The target is a bacterial DnaA N-terminal domain-containing protein. Its binding site combines a helical face, running roughly from a tryptophan to an aspartate, with an adjoining loop and strand, and the binder is a 91-residue minibinder. All structures and effects described here are computational predictions, and none has been confirmed by experiment.

Target sequence: MPNKTKTASGGKEGALWELQRVLSTEFSKYVLAHPELDVQIPDGAQIVFHMEDNPEFNRWARKVAHSQMAKNQPMIVIKVAGLSPVPPSRLINPQVDLSPAT

Starting binder sequence: PTEAERIAARIKREAEEFAKRPKRRGIPLPPDPEEKRIYYEITAQVMQDHYGRTLRQELANAGLPVDPEVTVTVDDDGNFSIEIVLRPKKN

Each round changes the baseline, meaning the best design so far, and is compared with it.

## Round 1: I38Y

Binder I38, in helix 2, rests against target R21. The I38Y variant's engagement with the target likely remains steady, and the change is not kept. Tyrosine meets the same arginine, so the larger ring appears to add little.

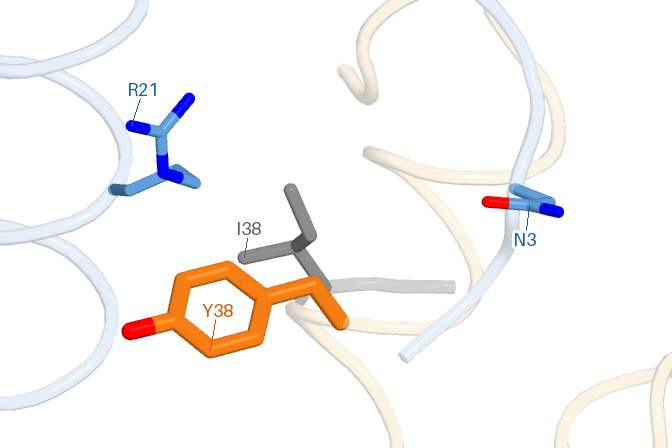
I38Y near target N3 and R21, with the old side chain in gray, the new one in orange and target residues in blue. Each close-up shows one of several predicted models, with close polar atoms joined by dashes; the text counts only contacts that most of the models share.

## Round 2: P31L

Binder P31, in the loop between helices 1 and 2, only grazes target W17. With P31L, predicted engagement is comparable to the baseline, which stands. Leucine makes no lasting contact, suggesting that this position contributes little here.

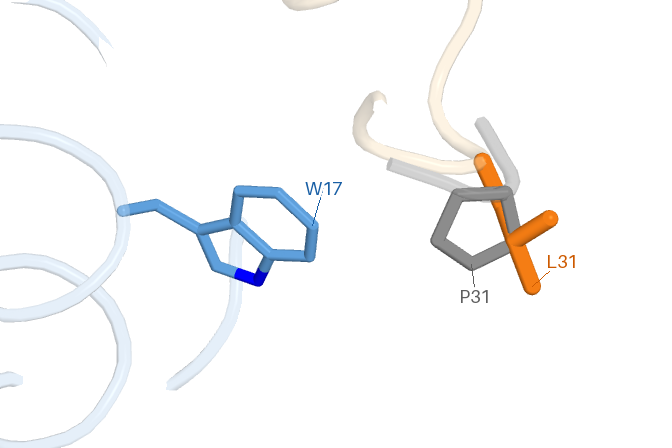
P31L beside target W17.

## Round 3: K23I and H50F

Binder K23, in helix 1, forms salt bridges with target D38 and D43 and hydrogen bonds to the backbone of D38 and I41. Binder H50, in helix 2, lies against target L32. Under K23I and H50F, the modelled interface becomes neither stronger nor weaker, and neither is kept. Isoleucine loses the lysine's contacts, while phenylalanine still meets L32. Either the lysine is dispensable or the changes offset each other.

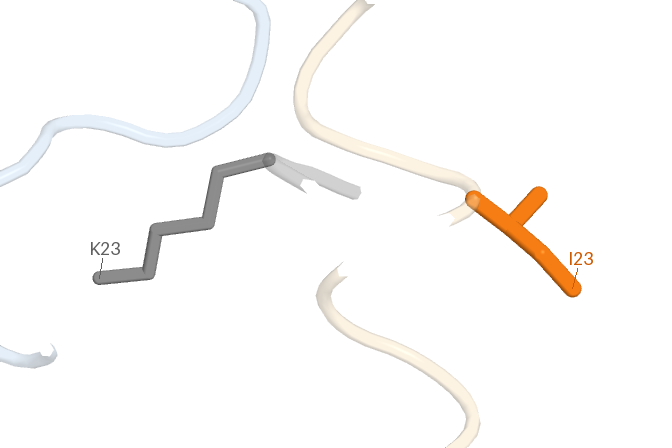
K23I, with the old binder overlaid on the new pose and no target residue close enough to draw.

## Round 4: H50R and G78D

Binder H50 contacts target L32, whereas G78, in strand 2, has no stable target contact. The H50R/G78D variant's engagement likely fades, and it is discarded. Its placement on the target is too uncertain to assign contacts. A charge beside leucine or the loss of a flexible glycine could each be responsible.

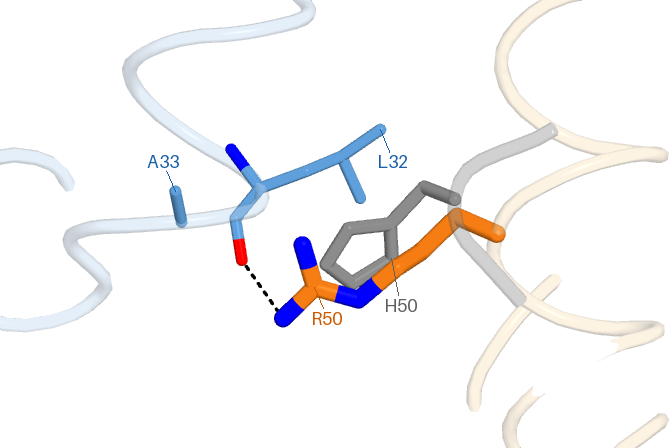
H50R near target L32 and A33.

## Round 5: P28K and L29F

In the binder loop, P28 touches target Q46, V64 and A65, and its backbone hydrogen bonds to Q20. The backbone of binder L29 bonds to target Q68. Together, P28K and L29F reduce predicted engagement, so the baseline stands. No reliable bound arrangement emerges. Larger side chains may crowd this stretch, although their effects cannot be separated.

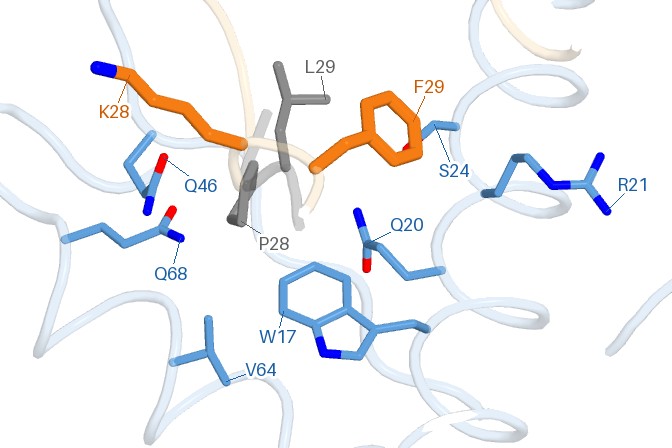
P28K and L29F among target W17, Q20, Q46, V64 and Q68.

## Round 6: Y39Q and T43Q

In binder helix 2, Y39 lies against target Q20, R21 and S24 and hydrogen bonds to the backbone of W17 and R21. Binder T43 makes no persistent contact. Under Y39Q and T43Q, the interface is predicted to strengthen, and both enter the baseline.

Q39 only brushes target S24, Q43 hydrogen bonds to target S28, and binder P28 loses its bond to Q20. The longer reach of Q43, relief from a bulky tyrosine, or both may explain the gain.

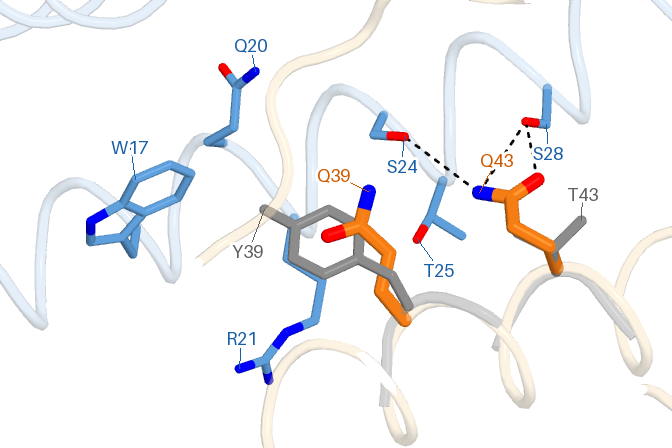
Y39Q and T43Q facing target W17, Q20, R21, S24, T25 and S28.

## Round 7: H50M

Binder H50 sits against target L32. The H50M variant's engagement likely fades sharply, and histidine stays. The binder can no longer be placed with confidence. Since phenylalanine was tolerated in round 3, a flat ring may suit this position better than a flexible chain such as methionine or arginine.

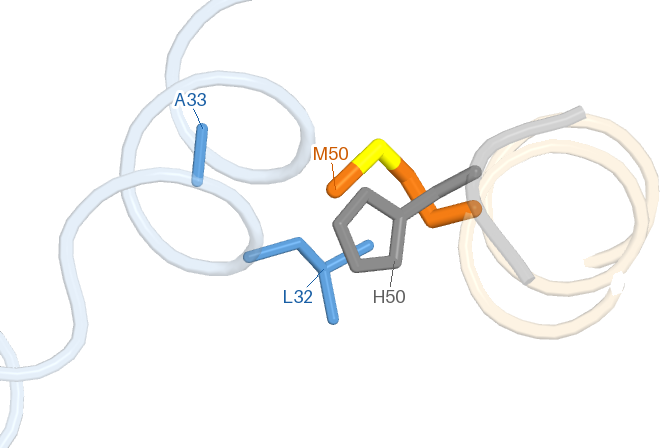
H50M near target L32 and A33.

## Round 8: K23M

Binder K23 now forms a salt bridge and a hydrogen bond with target D38. K23M leaves predicted engagement about level with the baseline and is not adopted. Methionine contacts target I47, while binder R21 gains a salt bridge to target D43 and binder P22 settles against that residue. These neighbors may compensate for the missing lysine.

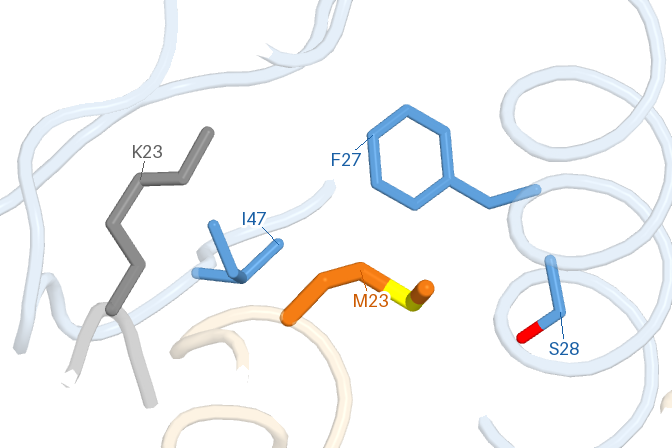
K23M with target F27, S28 and I47, the old binder overlaid on the new pose.

## Round 9: I27V and I42V

Binder loop residue I27 contacts target S24, I47 and F49, and I42, in helix 2, contacts target R21 and T25. Under I27V and I42V, the computed interface is about as strong as before, and both isoleucines stay. V27 retains only I47, V42 retains only T25, and binder G26 loses a backbone bond to target Q46. The lost contacts appear to matter little.

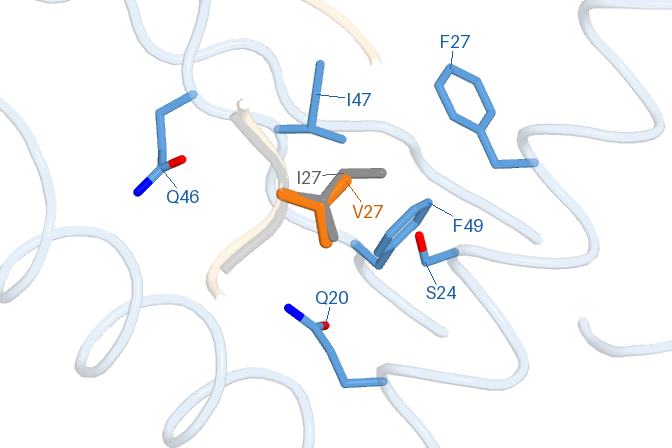
I27V near target S24, F27, Q46, I47 and F49.

## Round 10: P28A and Q39N

Binder P28 now rests against target W17, V64 and A65, while binder Q39 skims target S24. The P28A/Q39N variant's engagement likely intensifies greatly, and it becomes the baseline.

A28 keeps the W17 contact and restores the backbone hydrogen bond to target Q20, while N39 lies against target R21. Replacing proline may let the loop settle more favorably, and the shorter amide may fit better between the helices. Neither change is tested alone, so the credit cannot be divided.

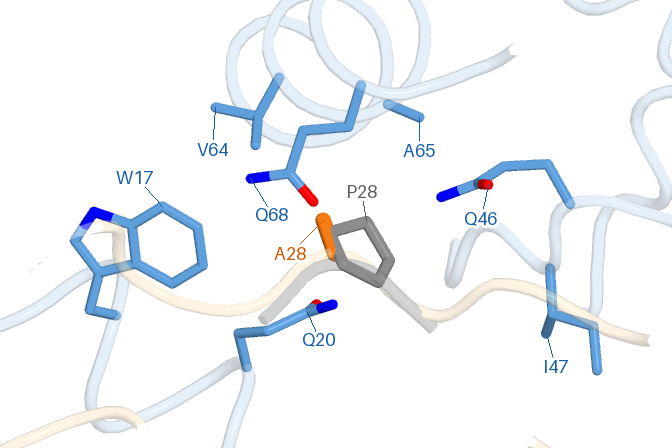
P28A among target W17, Q20, Q46, V64, A65 and Q68.

## Round 11: F18R and R24N

In binder helix 1, F18 contacts target L32, and R24 has no steady partner. With F18R and R24N, predicted engagement falls below the baseline, and both are dropped. R18 still touches L32 and adds a salt bridge to target D38. N24 makes a backbone hydrogen bond with target G44, and binder A28 reaches target V64. These additions may not repay the loss of a nonpolar ring or of the charge at position 24.

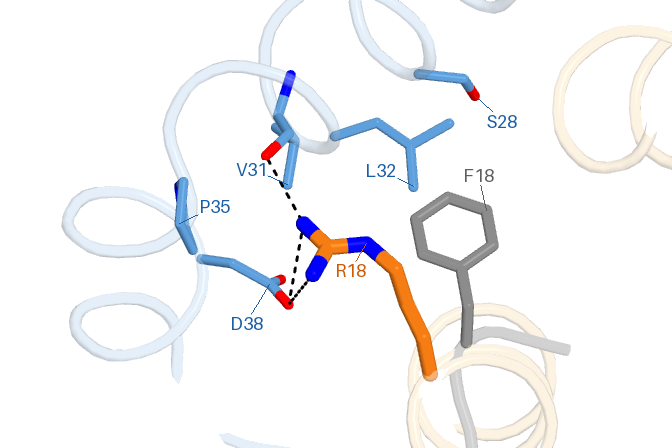
F18R near target S28, V31, L32, P35 and D38.

## Round 12: F18Y

Binder F18 presents its ring to target L32. Under F18Y, the interface is predicted to become much weaker, so phenylalanine stays. Tyrosine keeps the L32 contact, but binder A28 loses its backbone bond to target Q20. The added hydroxyl may fit poorly at this nonpolar patch and shift the binder, consistent with the decline seen with arginine.

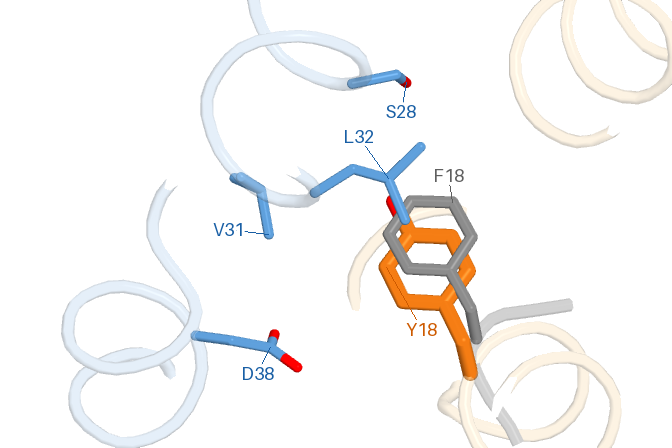
F18Y near target S28, V31, L32 and D38.

## Round 13: R24E and L29I

Binder R24 lacks a stable contact, and binder L29 bonds to target Q68 through its backbone. The R24E/L29I variant's engagement likely fades, and it is set aside. The Q68 bond persists, E24 makes a backbone bond with target G44, and binder N39 gains a hydrogen bond to target R21. However, E24 lies near the like-charged target D43. Repulsion, the altered branching at position 29, or both may be the cost.

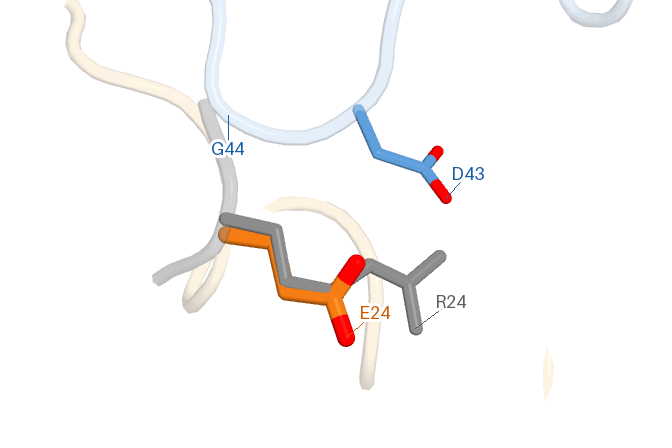
R24E beside target D43 and G44.

## Round 14: L29A and Q43N

Binder L29 makes its backbone bond to target Q68, and binder Q43 hydrogen bonds to target S28. L29A with Q43N lowers predicted engagement, leaving the baseline in place. A29 retains its bond, but N43 scarcely reaches S28. Binder A28 and N39 gain interactions with target V64 and R21, respectively. Asparagine may be too short, though losing leucine could also contribute.

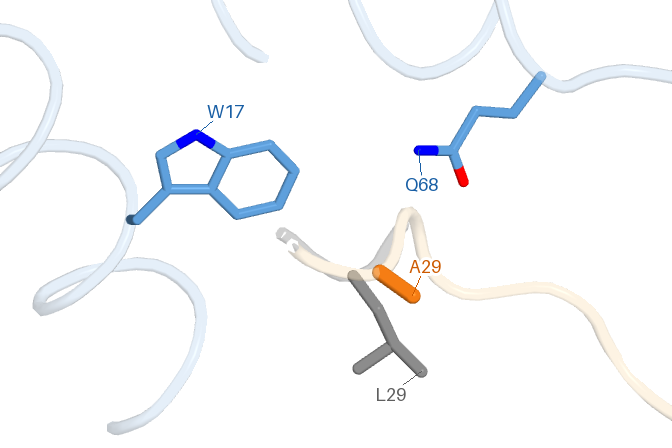
L29A near target W17 and Q68.

## Round 15: A28R

Binder A28 touches target W17 and bonds to Q20 through its backbone. Under A28R, the modelled interface weakens greatly, and alanine stays. Arginine contacts target W17, Q46, V64 and Q68, hydrogen bonding to both glutamines. Meanwhile, the Q20 bond disappears, and binder I27, L29 and I38 lose their interactions with target F49, Q68 and R21, respectively. A long side chain probably displaces the loop, as lysine may have in round 5.

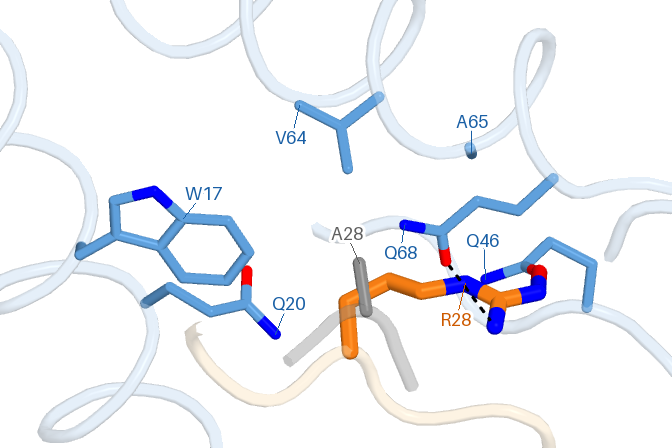
A28R among target W17, Q20, Q46, V64 and Q68.

## Round 16: L29V

Binder L29 engages target Q68 through its backbone. The L29V variant's engagement likely fades, and leucine is retained. The Q68 bond survives, and binder A28 and N39 again pick up interactions with target V64 and R21, so the contacts do not explain the decline. Every variant replacing this leucine has fared worse, perhaps because it helps shape the loop.

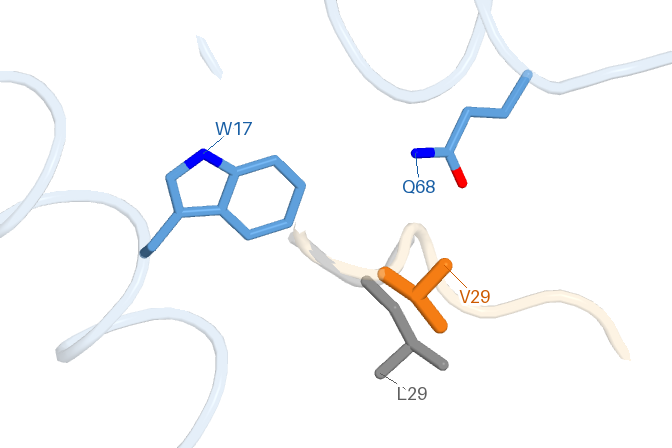
L29V near target W17 and Q68.

## Round 17: I38A and Q43H

Binder I38 leans on target R21, and binder Q43 hydrogen bonds to target S28. With I38A and Q43H, predicted engagement drops, and neither is carried forward. Histidine bonds to target S24 and S28, but alanine loses contact, and binder E35 loses its salt bridge to target R21. Weaker support for that arginine may outweigh the added bond.

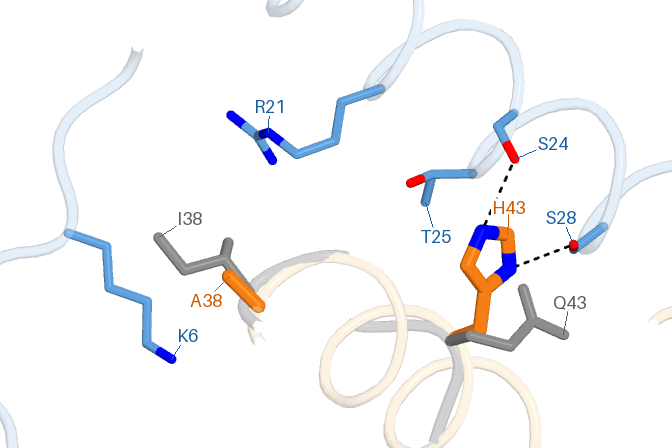
Q43H and I38A near target K6, R21, S24, T25 and S28.

## Round 18: R21V and E35N

Binder R21, in helix 1, forms a salt bridge with target D38, and binder E35, in helix 2, forms one with target R21. Under R21V and E35N, the interface is expected to become far weaker, and both are rejected. Neither new residue holds a contact, and binder I38 parts from target R21. Lost charge pairing is the likely cause, although each bridge's share is unknown.

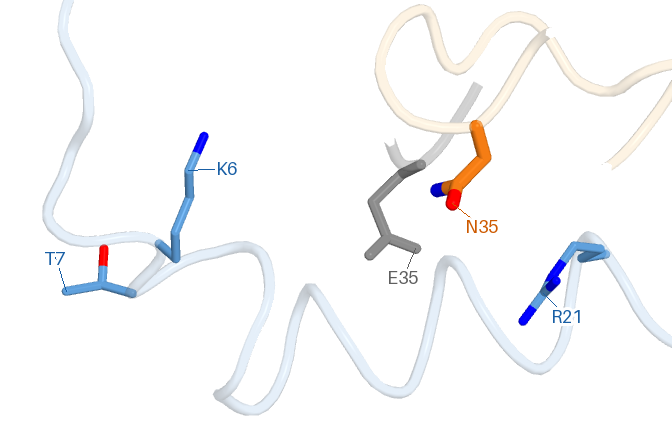
E35N near target K6, T7 and R21.

## Round 19: P22F

Binder P22, in helix 1, has no consistent target contact. The P22F variant's engagement likely intensifies, and it becomes the baseline. Phenylalanine only grazes target S28, and binder I27 loses contact with target F49, so direct contacts explain little. Removing proline may instead let the end of the helix adjust.

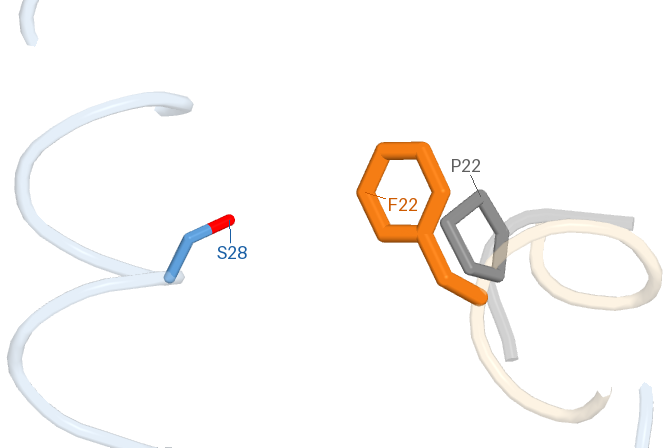
P22F beside target S28.

## Final design and target preferences

The best design is that of round 19, which differs from the start by P22F, P28A, Y39N and T43Q. Its interface is confidently modelled and predicted to be far stronger than the original.

Final binder sequence: PTEAERIAARIKREAEEFAKRFKRRGIALPPDPEEKRINYEIQAQVMQDHYGRTLRQELANAGLPVDPEVTVTVDDDGNFSIEIVLRPKKN

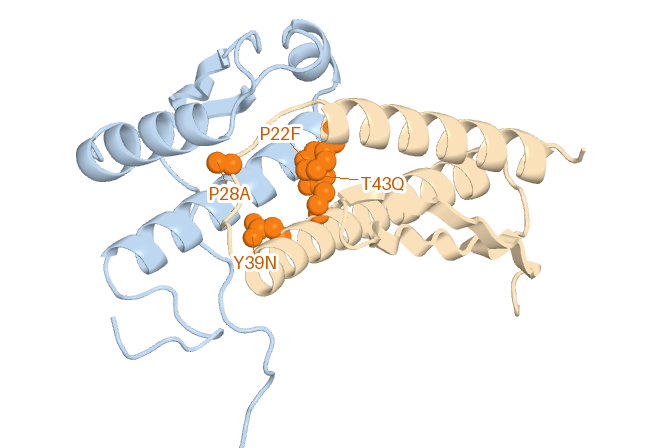
The final complex, with the target in pale blue, the binder in pale orange and side chains that differ from the start as orange spheres.

The predictions favor a binder loop that engages the target largely through its backbone. Binder G26 bonds to target A45, Q46 and I47, A28 to Q20, and L29 to Q68, while binder A28, P30 and P31 lie against target W17. A small side chain at position 28, leucine at 29 and phenylalanine at the nearby position 22 are preferred.

Around target L32, the predictions favor rings, with binder F18, H50 and Y51 making contact. Along the same target helix, they favor a bulky residue at binder position 38 and asparagine at 39 against target R21, with glutamine at 43 reaching target S28. Binder I42 and V46 add nonpolar contact. Complementary charge also appears useful: binder R21 and R25 pair with target D38, and binder R24 with D43 in the final model, while binder E35 pairs with target R21 in an earlier baseline.

The predictions disfavor long charged side chains at binder position 28, a hydroxyl on the ring at 18, flexible chains at 50 and removing the charges at 21 and 35 together. An acid near target D43 is probably also best avoided. Added contacts are a poor guide by themselves, particularly when they come at the expense of the loop's backbone hydrogen bonds.